Engineer: Our target is a Tc1-like transposase DDE domain-containing protein from Osteoglossocephalai, and the binder is a 71-residue minibinder.

Target sequence: MEFEAEGAHHKFIFVDEAGFSLCKVRRRGRNIIGQRATVTVPGQRGANITMCAAISNDGVLCHIPTIGPYNTECLITFLDALKEILIPPEERGLLRPGMTLYVIIWDNVAFHHSRLVNEWFAAQPRIMMQFLPAYSPFLNPIEEFFSAWRWKVYDHRPYEQMPLLEAMNAGCLAIGAEDCQGWIRHARRYFPRCIARENIKCDVDENLWHNRQERMD

Starting binder: SQYEVLKEMLENTDDIEYAKTVFMQFMKLSYAQKKGLLKKSIPNWNEVTEEEKKEFKKLYKKKLKELKKQQ

Co-folded model of the target and the binder:
Amino acid sequence: MEFEAEGAHHKFIFVDEAGFSLCKVRRRGRNIIGQRATVTVPGQRGANITMCAAISNDGVLCHIPTIGPYNTECLITFLDALKEILIPPEERGLLRPGMTLYVIIWDNVAFHHSRLVNEWFAAQPRIMMQFLPAYSPFLNPIEEFFSAWRWKVYDHRPYEQMPLLEAMNAGCLAIGAEDCQGWIRHARRYFPRCIARENIKCDVDENLWHNRQERMD
Amino acid sequence: SQYEVLKEMLENTDDIEYAKTVFMQFMKLSYAQKKGLLKKSIPNWNEVTEEEKKEFKKLYKKKLKELKKQQ
């Protein structure tokens, strides 16, 4: 029941959305990025920005920042962009032996299984989704990606040395495949233990899969 | 047919996680067919009969048992 069996025939992709706002003052030698409780102060800081990103053992596959409210149309746009990266034009709509299957892994929130999102996945011959276990946000390696990414964005000194969106892009490009591999390996080490401690076994993997299929309805 | 492709993928793997992924994809497409969601986006999906669905589920259960014994 381990997701590590990633190989030439299937790949796991971790996706999430994170809000971003600048801190006015970056303290020297201190980590204040984790203090974003004031992101609820509209009108006092520039535009509200949401970064949607996908990481895998191949690195940062896709990242798209969005200014303003992040709605389902924005998410579908991101999924379409990710699909363009994963599946070459000549393979679109096809399923043949040897073709890779992709599993998008993200948290279980209503935004990730709205009607339009479910319909998007139902239409894909090679792309599916799987939800993380409830109350396990620290098992998603994308959380470590966003933490590292925020630091790299601040290090580019947005609005002092370059536009914010340029700094956000540079932050993503500065994250290598080795970083993603480390975060994914670390997260997978704890997945089975959390599941086992909550009395989840191999037979439950089959039941959990059936329940996820029903949720996609 | 895409059903026969998924069946071949399932039968030929010795990777238990890949077998689960193939089963996940089969169940997703079969359910979407039942709900009428497969209208525009999956060319060449042949409708899966109830007999074929039963056969695929039996193959998956057999394959899962076989691969668990190899652990």

How does it sit?

Analyst: Every structure and outcome here is computed, not measured. Binder helix 1 lies along the target's Leu95 to Pro97 loop. Helix 2 crosses target His10, Leu101 and Met128 and hydrogen-bonds to the backbone around Gln124, while helix 3 rests against target Ala122 and Ala123.

Engineer: Binder Leu29 grazes target Ala122 and Gln124. Is p.Leu29Phe positive, negative or null for affinity?

Analyst: Null, the prediction suggests. The pose shifts and binder Gln2 and Pro43 reach target Leu94, but the ring only skims the old partners and Pro125, probably burying little. The start remains the incumbent.

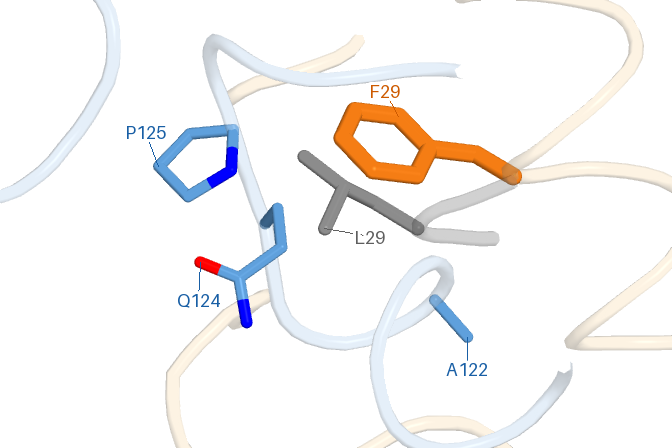
Binder p.Leu29Phe near target Ala122, Gln124 and Pro125, with the old side chain gray, the new orange and target residues blue. The close-ups each come from a single predicted structure, whose polar contacts are dashed; the description keeps to bonds found in a majority of the models.

Engineer: Binder Gln25 hydrogen-bonds to the target backbone at Gln124 and Pro125, and binder Lys28 at Phe121, Gln124 and Ile127. Both touch target Met128. Is binding better or worse after p.Gln25Gly with p.Lys28Ile?

Analyst: Predicted to be worse, so neither stays. No reliable pose emerges. Neither replacement can make those side-chain hydrogen bonds, and glycine may loosen the helix, but the effects can't be separated.

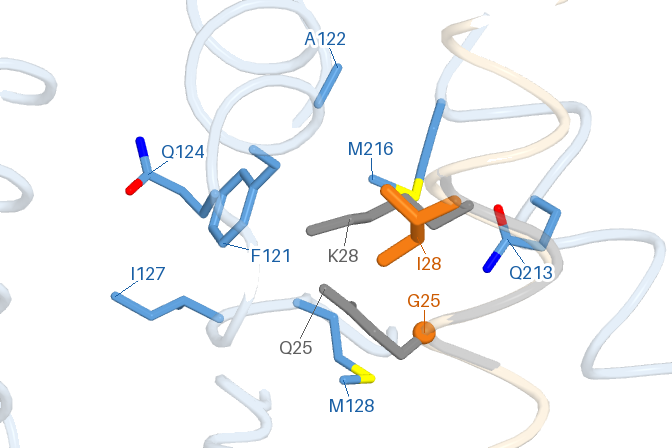
Binder p.Gln25Gly and p.Lys28Ile laid onto the earlier pose, near target Phe121, Gln124 and Ile127.

Engineer: Binder Thr21 contacts target His10, Leu101 and Met128. True or false: p.Thr21Gly binds less tightly than the incumbent.

Analyst: True, as modelled, and it is dropped. Its placement becomes uncertain, plausibly because glycine leaves that patch uncovered and makes the helix more flexible.

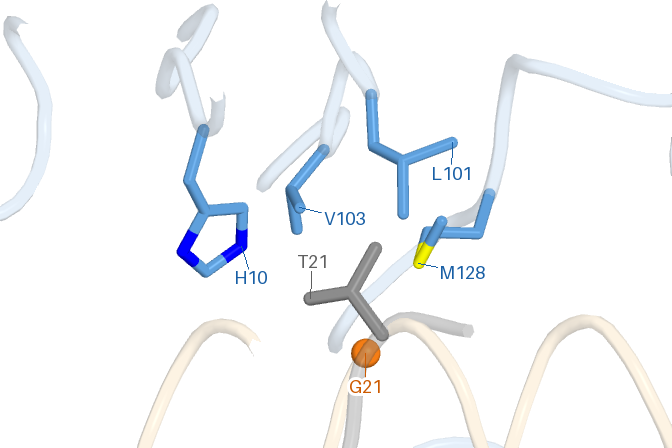
Binder p.Thr21Gly beside target His10, Leu101 and Met128.

Engineer: Thr21 keeps those contacts, then, and binder Ser41 touches target Ala123. Which way does affinity move with p.Thr21Ile plus p.Ser41Tyr?

Analyst: Sharply upward in the prediction, making this the incumbent. Ile21 nestles against target His10, Phe12, Leu101 and Val103, while Tyr41 stays on Ala123. In the shifted pose, binder Glu17 also reaches target His10 and Phe12. Isoleucine seems suited to this greasy strand surface, though this design alone can't assign credit.

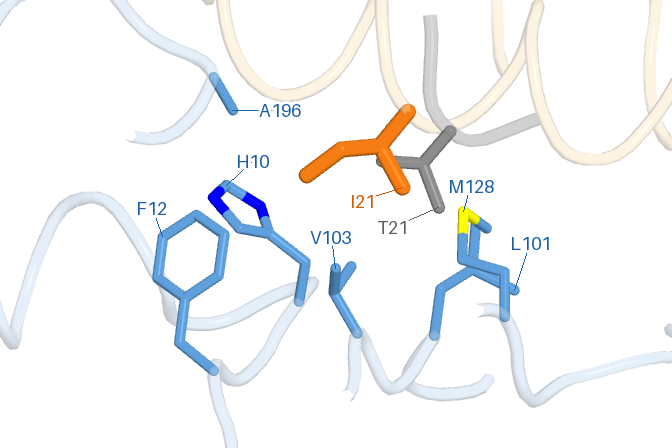
Binder p.Thr21Ile among target His10, Phe12, Leu101 and Val103.

Engineer: With binder Tyr41 on target Ala123, would the reversal p.Tyr41Ser improve our hit?

Analyst: No, it's predicted to be a lateral change. Serine still touches Ala123 as the pose shifts, which points to Ile21 as the source of the earlier gain. The incumbent keeps Tyr41.

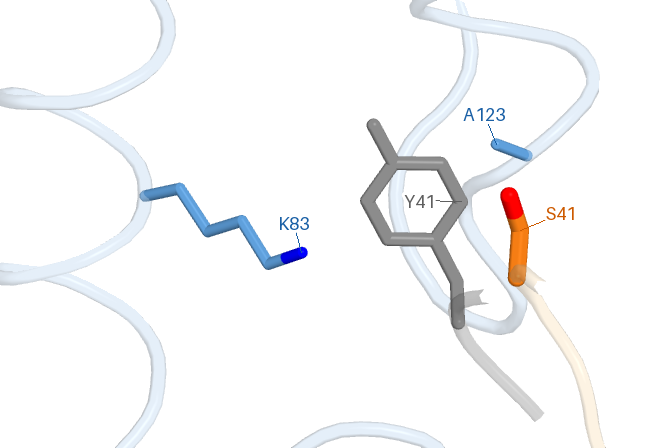
Binder p.Tyr41Ser with target Lys83 and Ala123.

Engineer: Binder Glu17 hydrogen-bonds to target His10, touches Phe12 and forms a salt bridge with Arg188. Binder Leu37 meets target Glu119. How do you rate p.Glu17Asp with p.Leu37Val?

Analyst: Strongly negative for predicted affinity, so both are dropped. Val37 still meets Glu119, but Asp17 only brushes His10, and binder Ile42 loses target Pro125. Aspartate's shorter reach may matter, as may the lower helix propensity of both replacements.

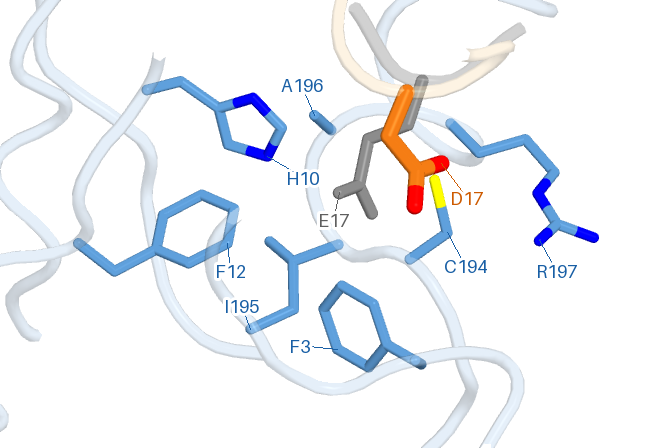
Binder p.Glu17Asp near target His10 and Phe12.

Engineer: Binder Gln25 still bonds to the target backbone and touches Met128, while binder Asn46, in a loop, has no lasting contact. Better or worse after p.Gln25Leu with p.Asn46Asp?

Analyst: Better, by prediction, and both join the incumbent. Leu25 lies against target Leu95, Leu101, Pro125 and Met128, and binder Lys28 picks up Met128 too. Asp46 stays clear of the target. Nonpolar packing probably outweighs the lost hydrogen bonds, although neither swap is tested alone.

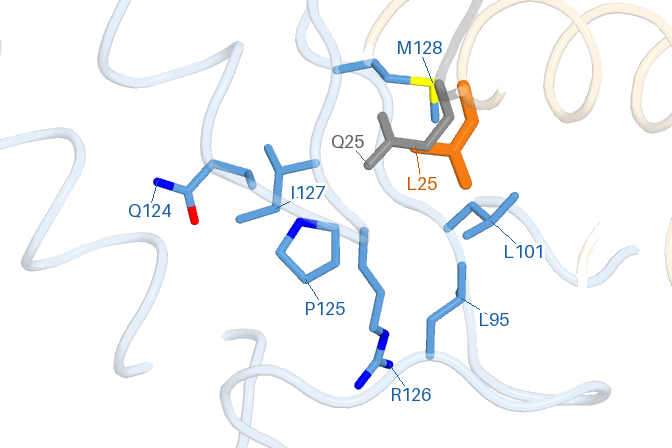
Binder p.Gln25Leu among target Leu95, Leu101, Pro125 and Met128.

Engineer: Binder Leu38 just brushes target Ala122. True or false: p.Leu38Ile weakens binding.

Analyst: False; computed binding is roughly equal. Ile38 makes no persistent contact, and there was apparently little to lose. Leu38 stays.

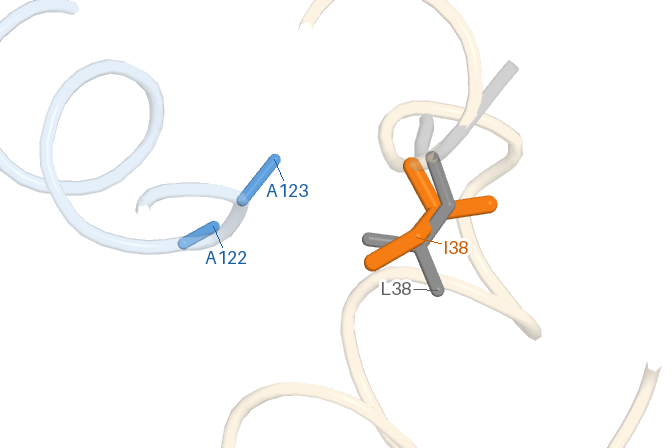
Binder p.Leu38Ile near target Ala122 and Ala123.

Engineer: Binder Leu25 covers that nonpolar patch, and binder Tyr31 touches target His210 and Glu214. Where does affinity go with p.Leu25Ile and p.Tyr31Ser?

Analyst: It is expected to stay about level, so the incumbent stands. The pose shifts, Ile25 retains only target Leu101 and Met128, and Ser31 has no stable partner. The lost contacts look dispensable.

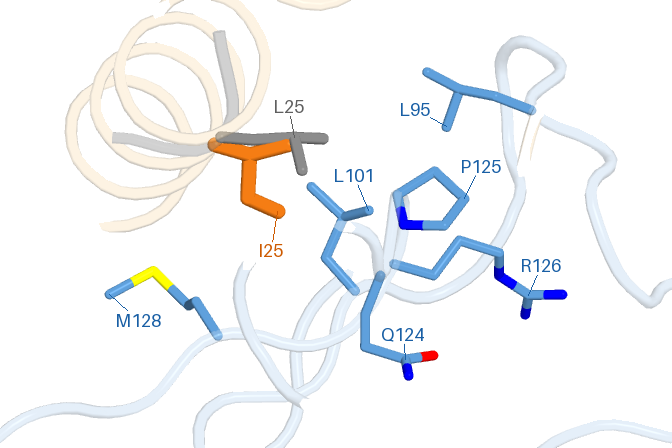
Binder p.Leu25Ile with target Leu95, Leu101, Pro125 and Met128.

Engineer: Binder Met9 rests on target Leu95, Pro97 and Leu101, and binder Tyr41 on target Ala123. Would p.Met9Gln with p.Tyr41Asp improve our hit?

Analyst: No, it's a large predicted setback, and neither is kept. In a shifted pose, Gln9 merely skims target Arg96 through Met99, Asp41 grazes target Gly93, and binder Leu25 loses Leu95. A polar amide probably suits methionine's greasy site poorly. Serine is tolerated at 41, but a charge there could carry its own cost.

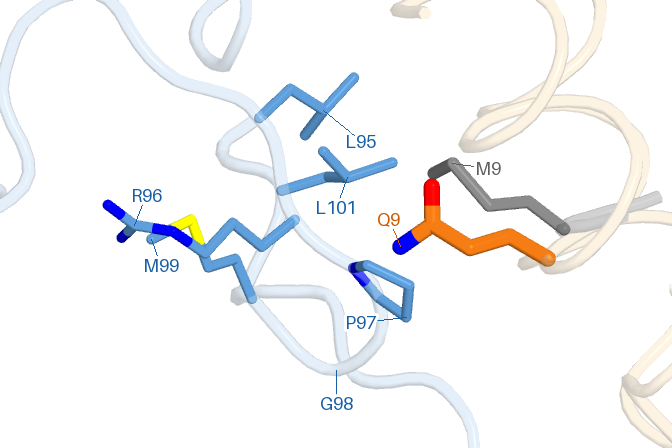
Binder p.Met9Gln beside target Leu95, Pro97 and Leu101.

Engineer: Binder Gln2 grazes target Leu95. Binder Lys28 makes its backbone bonds and contacts target Phe121, Ala122, Met128 and Trp209. Rate p.Gln2His with p.Lys28Phe.

Analyst: Strongly negative for computed affinity; the incumbent holds. There is no dependable pose to inspect. Phenylalanine cannot donate hydrogen bonds to backbone carbonyls as lysine does, which is a likely cause, though His2 may contribute.

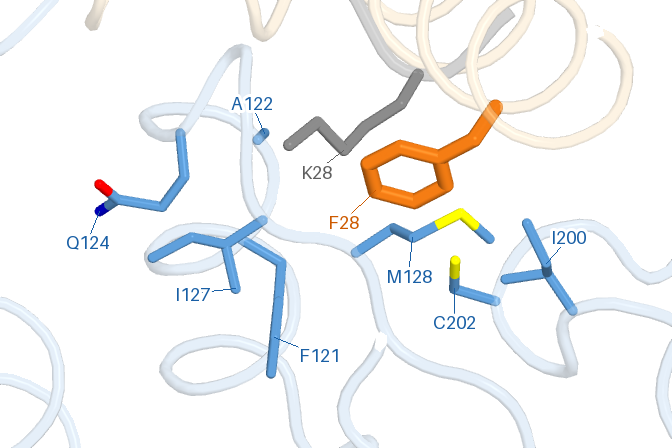
Binder p.Lys28Phe near target Phe121, Gln124 and Ile127.

Engineer: Binder Ile21 touches target His10, Phe12, Leu101, Val103 and Met128. Better or worse after p.Ile21Val?

Analyst: Neither; predicted binding is similar, and Ile21 stays. Valine keeps all but Phe12, so a smaller branched hydrophobe seems sufficient. The pose shifts and binder Glu17 loses target His10 and Phe12, suggesting those contacts aren't essential.

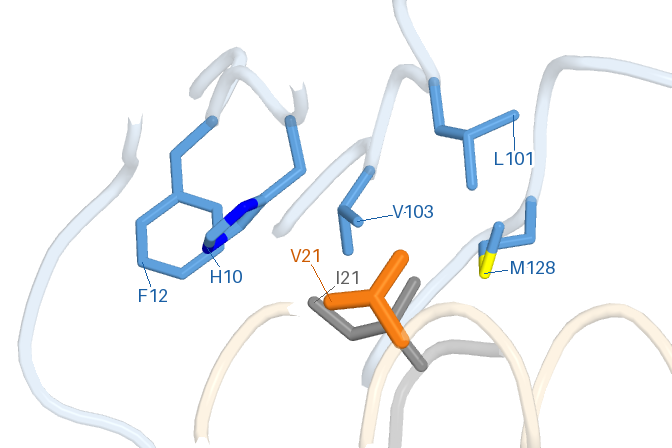
Binder p.Ile21Val among target His10, Phe12, Leu101 and Val103.

Engineer: In the incumbent, Glu17 still bonds to target His10 and touches Phe12. True or false: p.Glu17Phe binds less tightly.

Analyst: True, according to the prediction, so Glu17 remains. The pose shifts and the ring meets target Glu4 and Arg197 instead. Its bulk may fit poorly, since the valine design shows that losing the old contacts alone needn't hurt.

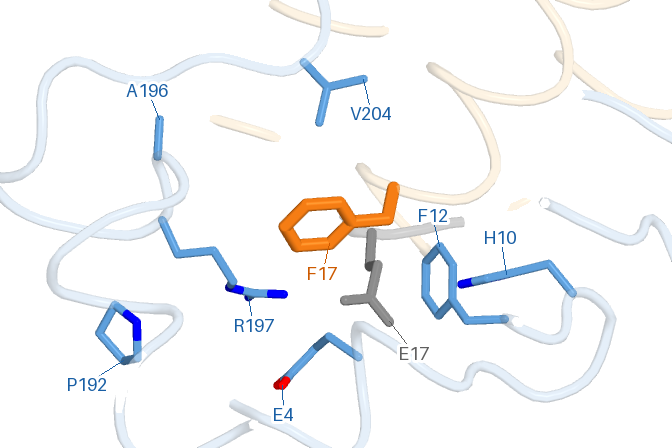
Binder p.Glu17Phe with target Glu4, His10, Phe12 and Arg197.

Engineer: Binder Met24 lightly touches target Met128, Met129, Gln130 and Trp209. Which direction does p.Met24Glu take affinity?

Analyst: Downward, as computed, and it is dropped. Glu24 only grazes Met128 in a shifted pose. A charge beside this largely nonpolar surface may give up water without gaining a partner.

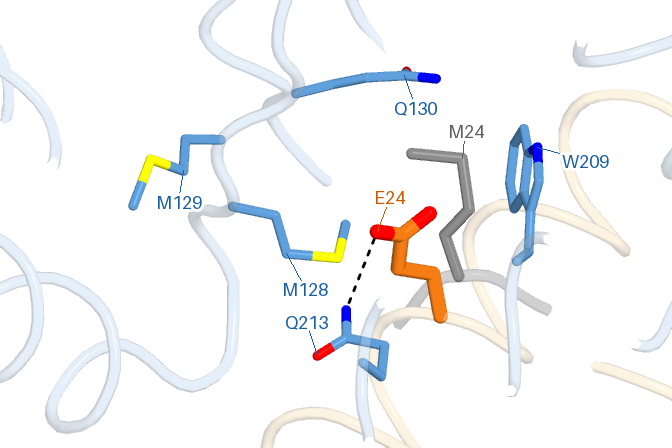
Binder p.Met24Glu near target Met128, Gln130 and Trp209.

Engineer: Binder Ile42, in a loop, sits on target Pro125. Would p.Ile42Leu improve our hit?

Analyst: Yes, a predicted improvement, and the new incumbent. Leu42 keeps Pro125, while the pose adjusts and binder Trp45 hydrogen-bonds to the backbone of target Gly93 and settles against Leu95 and Pro125. Moving the side-chain branch may let the loop bring that tryptophan in.

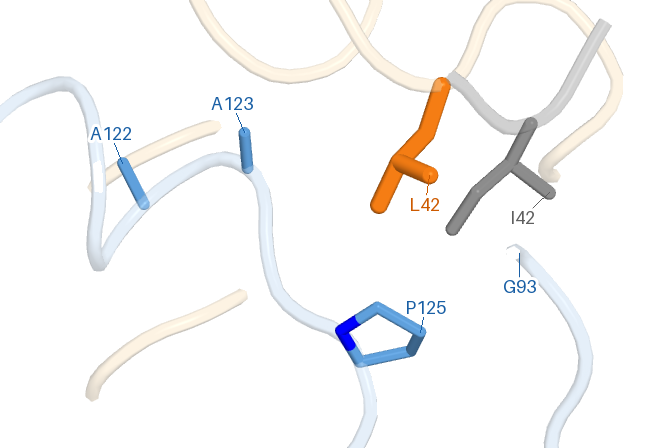
Binder p.Ile42Leu near target Gly93 and Pro125.

Engineer: Binder Tyr18 lies against target His9, His10 and Leu101, while binder Lys34 has no regular partner. Better or worse after p.Tyr18Arg with p.Lys34Arg?

Analyst: Worse, the prediction says, so neither carries forward. The pose shifts, Arg18 keeps only His10, binder Glu17 loses its packing there, and Arg34 stays unengaged. Loss of the aromatic cover is the likelier cause, though it isn't isolated.

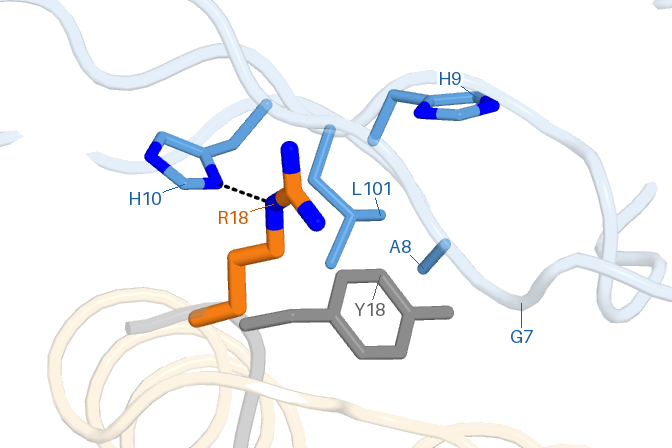
Binder p.Tyr18Arg beside target His9, His10 and Leu101.

Engineer: Binder Lys28 bonds to the backbone of target Phe121, Gln124 and Ile127, and binder Ala32 touches target Ala122. How does binding fare with p.Lys28Glu and p.Ala32Gly?

Analyst: Far worse, as modelled; the incumbent stays. The binder adopts a different pose, with Glu28 hydrogen-bonding to target Tyr159 and the backbone of Leu164 through Glu166, and Gly32 out of steady contact. A carboxylate probably cannot occupy lysine's carbonyl-lined site, and glycine may also weaken the helix.

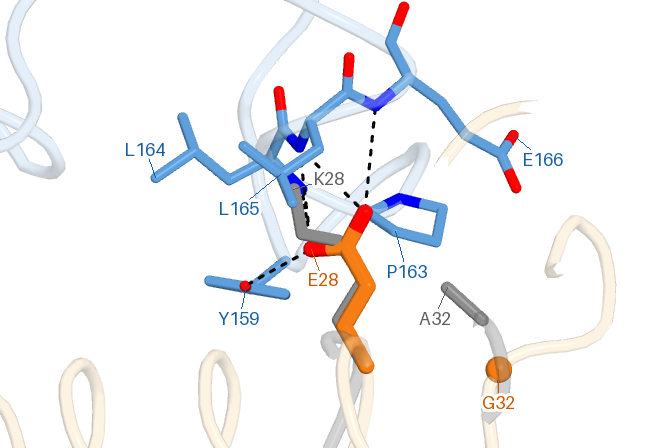
Binder p.Lys28Glu and p.Ala32Gly, with the old binder laid onto the new pose, near target Tyr159 and Pro163 through Glu166.

Engineer: Which design is best overall?

Analyst: The one carrying p.Thr21Ile, p.Gln25Leu, p.Ser41Tyr, p.Ile42Leu and p.Asn46Asp. It is predicted to bind far better than the start, with a confidently modelled interface.

Final binder: SQYEVLKEMLENTDDIEYAKIVFMLFMKLSYAQKKGLLKKYLPNWDEVTEEEKKEFKKLYKKKLKELKKQQ

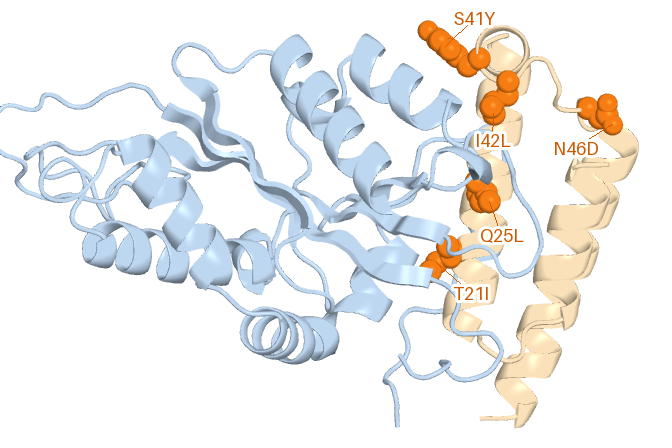
The whole final complex, with the target pale blue, the binder pale orange and side chains that differ from the start as orange spheres.

Engineer: What does this target want from a binder?

Analyst: The predictions favor nonpolar cover over target Leu95, Leu101, Val103 and Met128. On the binder, that means isoleucine or valine at 21 and leucine or isoleucine at 25, probably supported by Met9 and Tyr18. They also favor binder Leu42, with Trp45 against the target loops, and Lys28 donating hydrogen bonds to the target backbone, although that lysine is only ever replaced alongside another swap. Glutamate fares best of the residues tried at 17.

They disfavor glycine at binder position 21, phenylalanine at 17 and glutamate at 24. Less certainly, they argue against polar replacements at 9 and 18 and against losing Lys28. The swaps tried at 29, 31 and 38, and serine versus tyrosine at 41, appear to matter little.